Engineer: The target is recombination endonuclease VII: MTPQFQTCSGCLKNKPTGHFHRNPSKRLGIERQCRDCAADRKLRGRYGINRDRYMQLLDDQGGVCAICETDDAALVVDHQHGGTGQVRGLLCHGCNTGLGLLKDDPATLHRAAEYLESRSQAA

The starting minibinder is: EPARLFRRFAKNLRGFASPDDFYEFGLAQIRRRFGGLSRLSREERDAFERTYREFAEEYRRSQ

Predicted complex (target, then binder):
Amino acid sequence: MTPQFQTCSGCLKNKPTGHFHRNPSKRLGIERQCRDCAADRKLRGRYGINRDRYMQLLDDQGGVCAICETDDAALVVDHQHGGTGQVRGLLCHGCNTGLGLLKDDPATLHRAAEYLESRSQAA
Amino acid sequence: EPARLFRRFAKNLRGFASPDDFYEFGLAQIRRRFGGLSRLSREERDAFERTYREFAEEYRRSQ
């Protein structure tokens, strides 16, 4: 019987093969890094933070979007555009996209809020 | 409400955390936000365990 365990190349722990994503190009048909290390690499590659930092942000915000406070959406990492690309927090997809469409510009966002307020009174 | 909080965290940790990581995170939240497991009702503790089991099952299916 082929062993059902593999040592993770990332954390060096011996883990059941179910803890590894499938990859037909690998000798054993599974990734060499476990799911935990793969998630950590994905977060670092996509957002520049590790899993522990993501979980800390999630805890800090109580699991809600930092702008609209929705609790029904998975949250994405929001970065300051330009400069160092620092993480600002976690947002739902809608709020994250909305900031980008308004160019991450606070003045434009304030004018948008004024626009909505002034037009809601026209009724 | 604890049950909504557990589901909210599960939704956001899916894909990034193992079942063990989720369970440890949940216990820390229970301690910090609600004063510990002994301060939760039986219904609230059952909700945490149910959310954990669902999280763990989805983790196994995400092959």

Analyst: All structures and binding effects here are computed, not measured.

Engineer: The first round is p.Lys11Arg, where the binder's first helix touches target Ala74. Is this variant going to bind worse?

Analyst: No, it is predicted to bind better and becomes the working design. Arginine hydrogen-bonds to the target's Asp71 backbone and lies along Asp72, Ala73 and Ala74, a broader loop contact that may help at this stage.

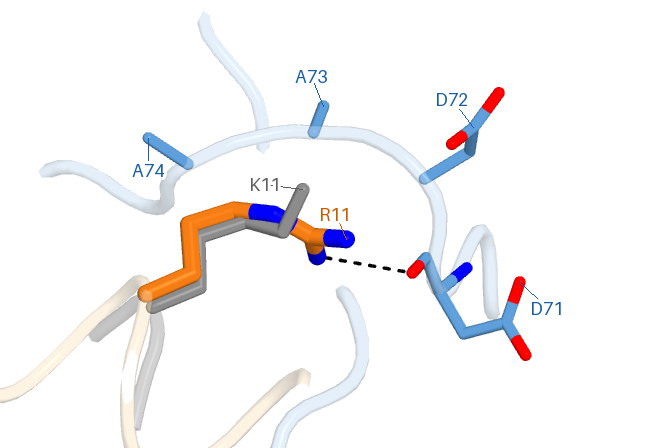
The p.Lys11Arg site, with the old side chain gray, the new one orange and target Asp71 to Ala74 blue. In every panel, a dashed line is a polar contact in that particular model; some don't hold up in repeat predictions, and the text doesn't count them.

Engineer: Binder Gln29, in helix 2, hydrogen-bonds to target Asp59, while Tyr59, in helix 3, meets target Arg35. Is p.Gln29Ser + p.Tyr59Trp an improvement?

Analyst: Yes, a predicted improvement, and both stay. Serine keeps the hydrogen bond, while tryptophan has no steady partner. The contacts don't clearly explain the gain.

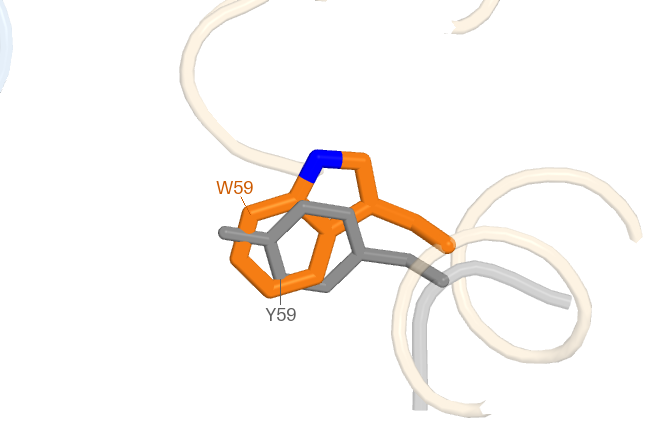
The p.Tyr59Trp site, with the old binder overlaid on the new pose and no target residue near enough to draw.

Engineer: Binder Arg33, in helix 2, forms a salt bridge with target Asp59 and hydrogen-bonds to its backbone. If the working design acquires p.Arg33Phe, which way does binding move?

Analyst: Far downward, most likely, so arginine stays. No reliable bound arrangement emerges, plausibly because phenylalanine offers neither the charge nor the hydrogen bond.

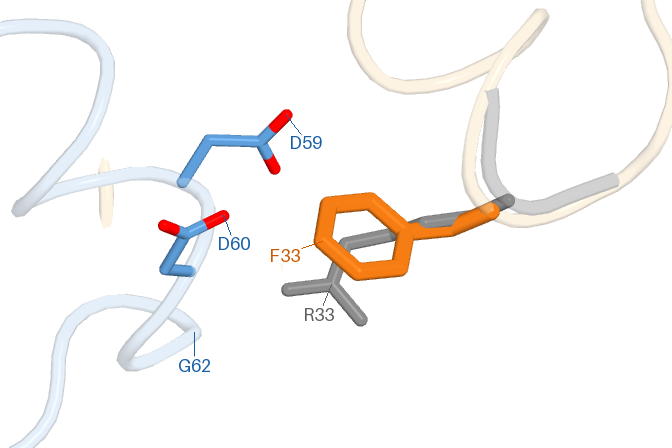
The p.Arg33Phe variant overlaid on the earlier pose, beside target Asp59, Asp60 and Gly62.

Engineer: Binder Leu5 touches target Gly62, and Phe16, in the binder's loop, rests against target Met55 and Leu58. Does p.Leu5Lys + p.Phe16His weaken binding?

Analyst: Yes, in the predictions, so neither is kept. Lysine only grazes Gly62, and histidine shifts to target Leu43. Reduced hydrophobic contact at either position could be responsible.

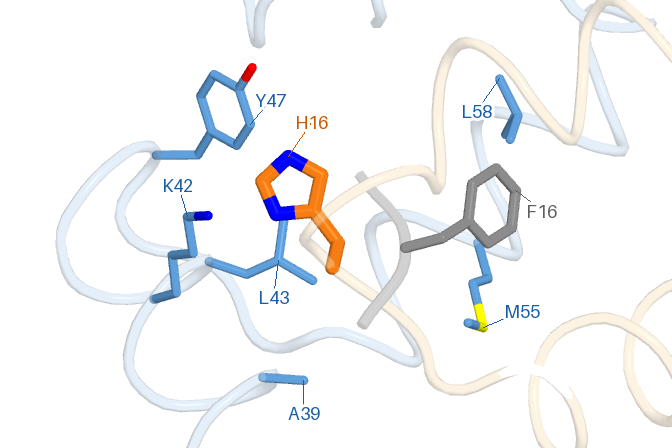
The p.Phe16His site with target residues including Leu43, Met55 and Leu58.

Engineer: Binder loop residue Ala17 brushes target Arg35, Asp36 and Ala39, while binder Arg32 pairs with target Asp59 and Asp60. Will p.Ala17Trp + p.Arg32Tyr bind worse?

Analyst: Yes, worse as modelled, and the pair is dropped. Tryptophan reaches target Leu43, Arg51 and Met55, but tyrosine hardly meets Asp59. The lost salt bridges may outweigh the added packing.

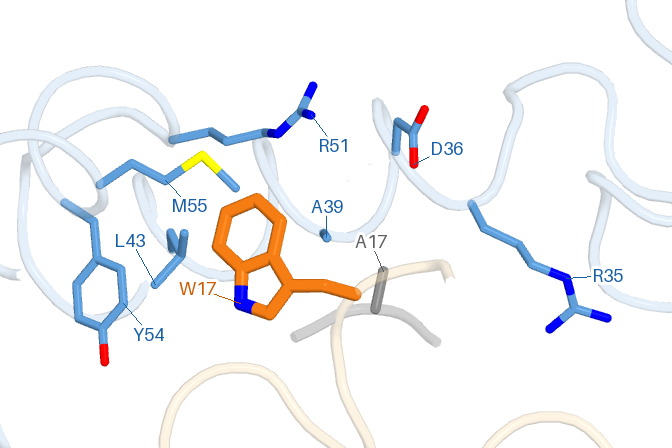
The p.Ala17Trp site with target residues including Leu43, Arg51 and Met55.

Engineer: Binder Arg8 and Arg11 hydrogen-bond to the target backbone at Gly62 and Asp71 respectively, and Phe16 still covers target Met55 and Leu58. Does p.Arg8Gln + p.Arg11Ile + p.Phe16Ser improve binding?

Analyst: No, it is a predicted regression and is set aside. Glutamine bonds to the Asp71 backbone, isoleucine touches target Ala74, and serine makes little contact. Losing either arginine or the ring might be to blame.

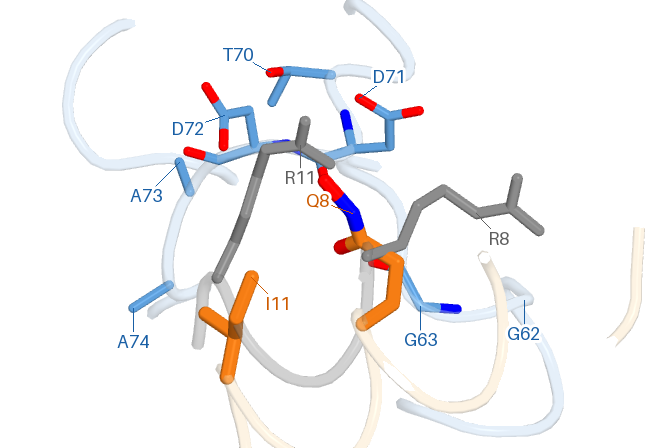
The p.Arg8Gln + p.Arg11Ile sites with target Gly62, Gly63 and Thr70 to Ala74.

Engineer: Binder Phe9, in helix 1, sits against target Leu58, Asp59, Gly62 and Gly63. Where would p.Phe9Pro take binding?

Analyst: Steeply downward in the predictions, with no dependable pose, so Phe9 remains. Proline removes the aromatic surface and probably also distorts the helix.

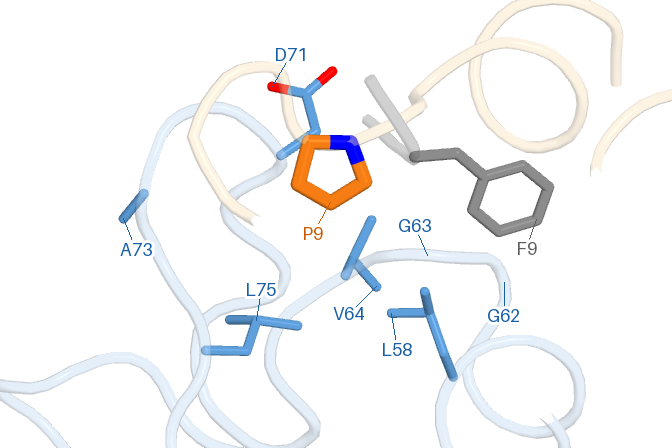
The p.Phe9Pro site with target residues including Leu58, Gly62 and Gly63.

Engineer: Binder Arg11 contacts target Asp71 and Asp72, and Phe25, in helix 2, covers target Met55, Leu58 and Asp59. Does p.Arg11Tyr + p.Phe25Trp weaken binding?

Analyst: Yes, predicted binding falls sharply, and both are discarded. The complex cannot be placed with confidence. Tryptophan may crowd the target helix, or tyrosine may suit the acidic loop poorly.

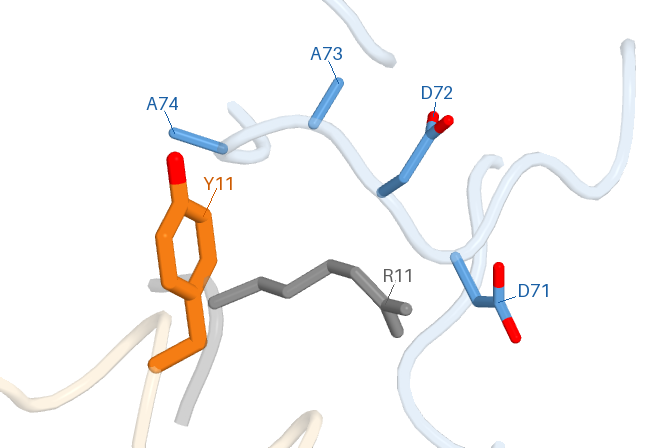
The p.Arg11Tyr site with target Asp71 to Ala74.

Engineer: Binder Phe16 touches target Met55 and Leu58, whereas Glu58, in the binder's third helix, has no steady contact. Is p.Phe16Leu + p.Glu58Asp going to bind worse?

Analyst: No, it is expected to bind far better, and both join the working design. Leucine nestles against target Leu43 and Tyr54, and its backbone hydrogen-bonds to target Arg51. Aspartate also lacks a steady contact, so leucine's fit seems the likelier cause, although this round doesn't isolate it.

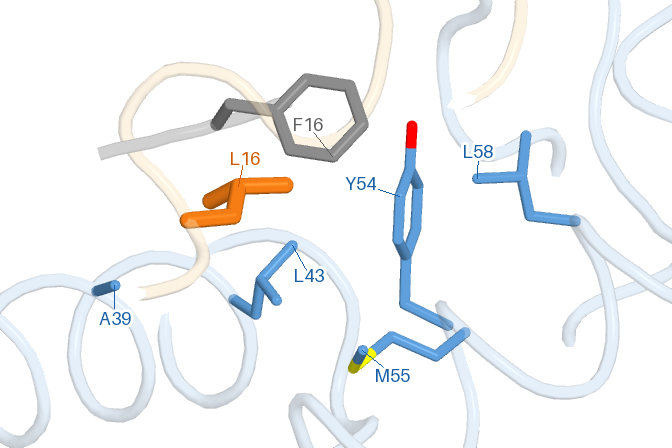
The p.Phe16Leu site with target Ala39, Leu43, Tyr54, Met55 and Leu58.

Engineer: Binder Phe9 now contacts target Leu58, Asp59 and Gly62. Does p.Phe9Ile represent an improvement?

Analyst: No, a large computed regression, so Phe9 stays. Isoleucine scarcely reaches Leu58, suggesting that this site needs the ring's reach and shape as well as its hydrophobicity.

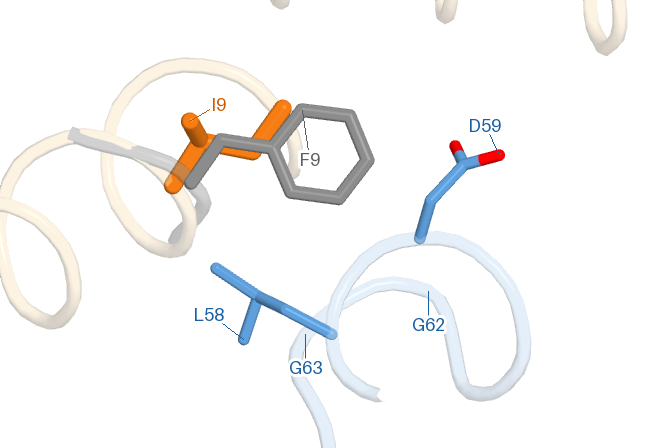
The p.Phe9Ile site with target Leu58, Asp59, Gly62 and Gly63.

Engineer: In the binder, Asp20 has no steady partner, Asp21 pairs with target Arg51 but sits near negatively charged target Asp36, and Ser62 hydrogen-bonds to target Arg35. Which way would p.Asp20Glu + p.Asp21Ile + p.Ser62Ala move binding?

Analyst: Upward, the predictions say, and all three carry forward. Isoleucine lies against target Asp36, Arg51 and Met55, while the glutamate and alanine only skim the target. Binder Ser18 gains hydrogen bonds to Asp36. Relief of charge repulsion may contribute.

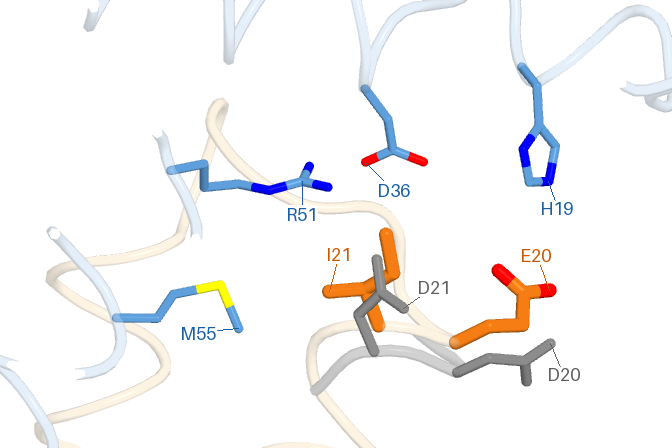
The p.Asp20Glu + p.Asp21Ile sites with target His19, Asp36, Arg51 and Met55.

Engineer: Binder Arg11 runs along target Asp71 to Ala74. Does reverting it with p.Arg11Lys weaken binding?

Analyst: No, modelled binding looks about the same, and arginine stays. Lysine covers that stretch too, bonding to the Asp71 and Asp72 backbones. Arginine's earlier advantage apparently depends on the surrounding design.

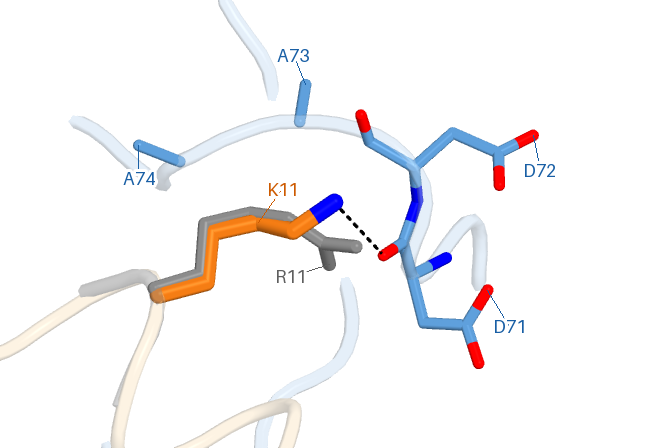
The p.Arg11Lys site with target Asp71 to Ala74.

Engineer: Binder Phe9 and Phe25 both meet target Leu58 and Asp59, and Phe25 also covers target Met55. Will p.Phe9Arg + p.Phe25Lys bind worse?

Analyst: Yes, worse by prediction, so both rings remain. Arginine just brushes Leu58, and lysine retains only Met55. Positive charges seem poor replacements for aromatic packing, even near an aspartate.

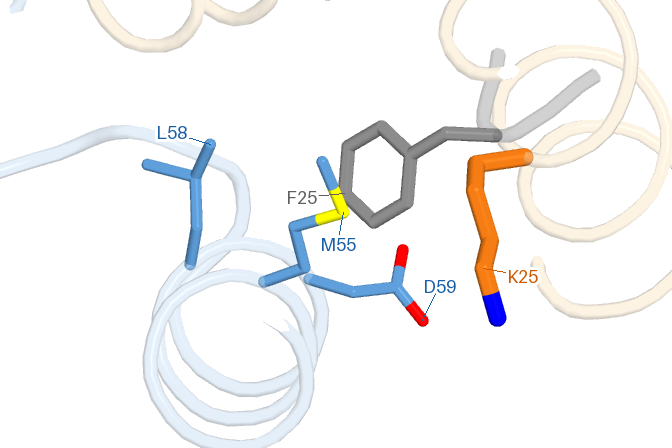
The p.Phe25Lys site with target Met55, Leu58 and Asp59.

Engineer: Binder Leu16 touches target Leu43 and Tyr54, Ile21 meets target Asp36, Arg51 and Met55, and terminal Gln63 hydrogen-bonds to target Thr17, Phe20, His21 and Arg22. Is p.Leu16Ile + p.Ile21Lys + p.Gln63Trp an improvement?

Analyst: No, a predicted regression, and none is adopted. Isoleucine loses Leu43, lysine pairs with target Asp52 but approaches positive Arg51, and tryptophan keeps only a backbone hydrogen bond to Arg22 alongside its packing. Any of these could contribute.

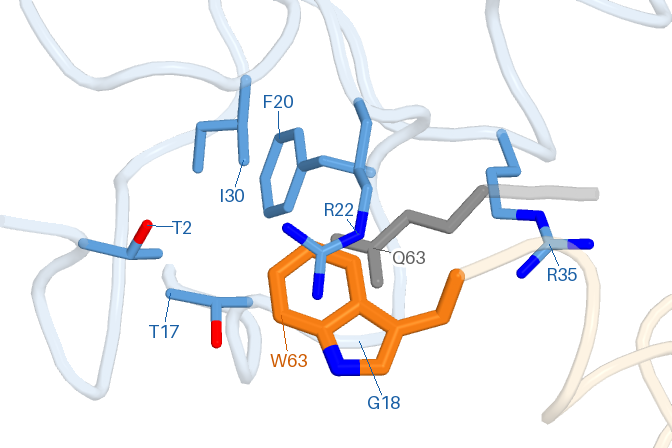
The p.Gln63Trp site with target residues including Thr17, Gly18, Arg22 and Ile30.

Engineer: Binder Glu20 grazes target His19, and Ile21 still contacts target Asp36, Arg51 and Met55. With p.Glu20Thr + p.Ile21Glu, where does binding go?

Analyst: Downward as computed, so the working design stands. Threonine has no steady contact. Glutamate restores the Arg51 salt bridge but returns negative charge beside Asp36, which loses a hydrogen bond from binder Ser18. With opposite target charges so close, position 21 seems to prefer an uncharged residue.

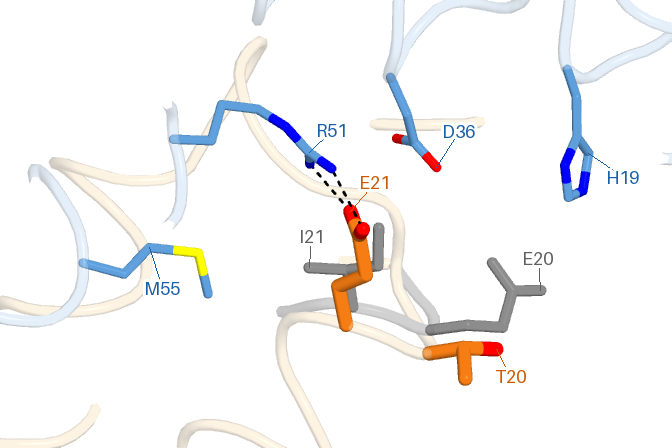
The p.Glu20Thr + p.Ile21Glu sites with target His19, Asp36, Arg51 and Met55.

Engineer: Binder Asn12 contacts target Tyr54, Leu58 and Leu75, and Trp59 now rests on target Gly18, His19 and Arg35. Does p.Asn12Arg + p.Trp59Tyr weaken binding?

Analyst: No, predicted binding is roughly unchanged, and the pair isn't kept. Arginine bonds to the target backbone at Gly63 and Ala73, and tyrosine retains His19 and Arg35. Binder Arg11 loses its loop packing, so gains and losses may cancel.

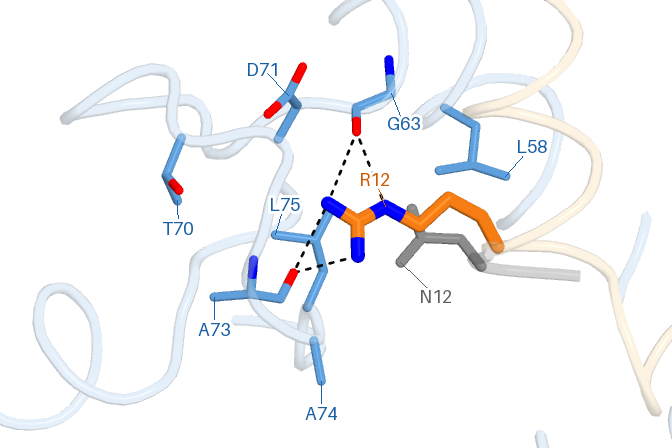
The p.Asn12Arg site with target residues including Leu58, Gly63, Ala73 and Leu75.

Engineer: Binder Ala17 lightly touches target Asp36 and Arg51. Is p.Ala17Glu going to bind worse?

Analyst: Yes, far worse in the predictions, so alanine stays. Glutamate gains a salt bridge with Arg51 and contact with target Met55, but binder Leu16 and Ser18 lose their hydrogen bonds to Arg51 and Asp36. The larger, charged side chain probably unsettles the binder's loop.

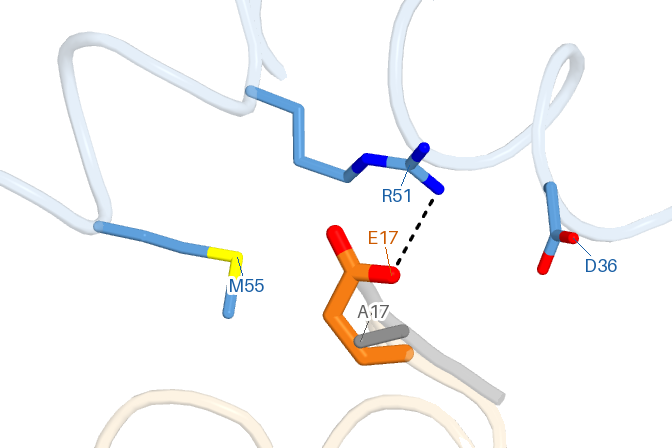
The p.Ala17Glu site with target Asp36, Arg51 and Met55.

Engineer: Which design is best overall?

Analyst: The one carrying p.Lys11Arg + p.Phe16Leu + p.Asp20Glu + p.Asp21Ile + p.Gln29Ser + p.Glu58Asp + p.Tyr59Trp + p.Ser62Ala. It has a confidently modelled interface and is predicted to bind far better than the start: EPARLFRRFARNLRGLASPEIFYEFGLASIRRRFGGLSRLSREERDAFERTYREFAEDWRRAQ

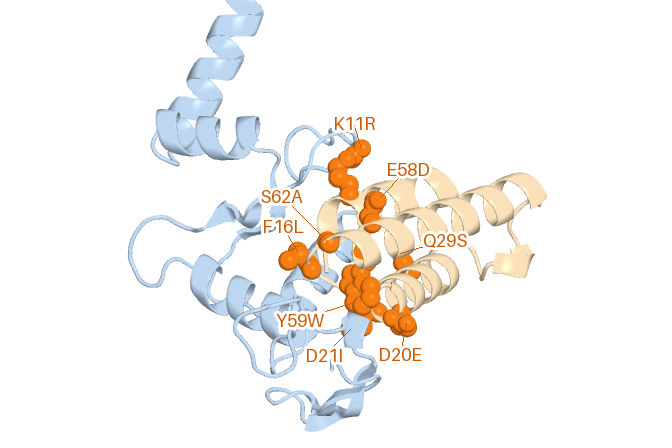
The final complex, with the target pale blue, the binder pale orange and changed side chains as orange spheres.

Engineer: What does this target want from a binder?

Analyst: The predictions favor phenylalanines at binder positions 9 and 25, against the target helix around Leu58. They favor Arg32 and Arg33 facing target Asp59, with Ser29 adding a hydrogen bond. Phe9 and Arg33 have the clearest support, since each is replaced on its own. Along the target loop around Asp71, binder Arg8 and either arginine or lysine at 11 fit well.

Less certainly, because they come from combined substitutions, the predictions favor binder Leu16 against target Leu43 and Tyr54, an uncharged hydrophobic residue at 21, and a hydrogen-bonding glutamine at 63. They argue against proline or isoleucine at 9, polar residues at 16, either charge at 21, and bulk or negative charge at 17, where a small alanine leaves its neighbors free to hydrogen-bond to the target.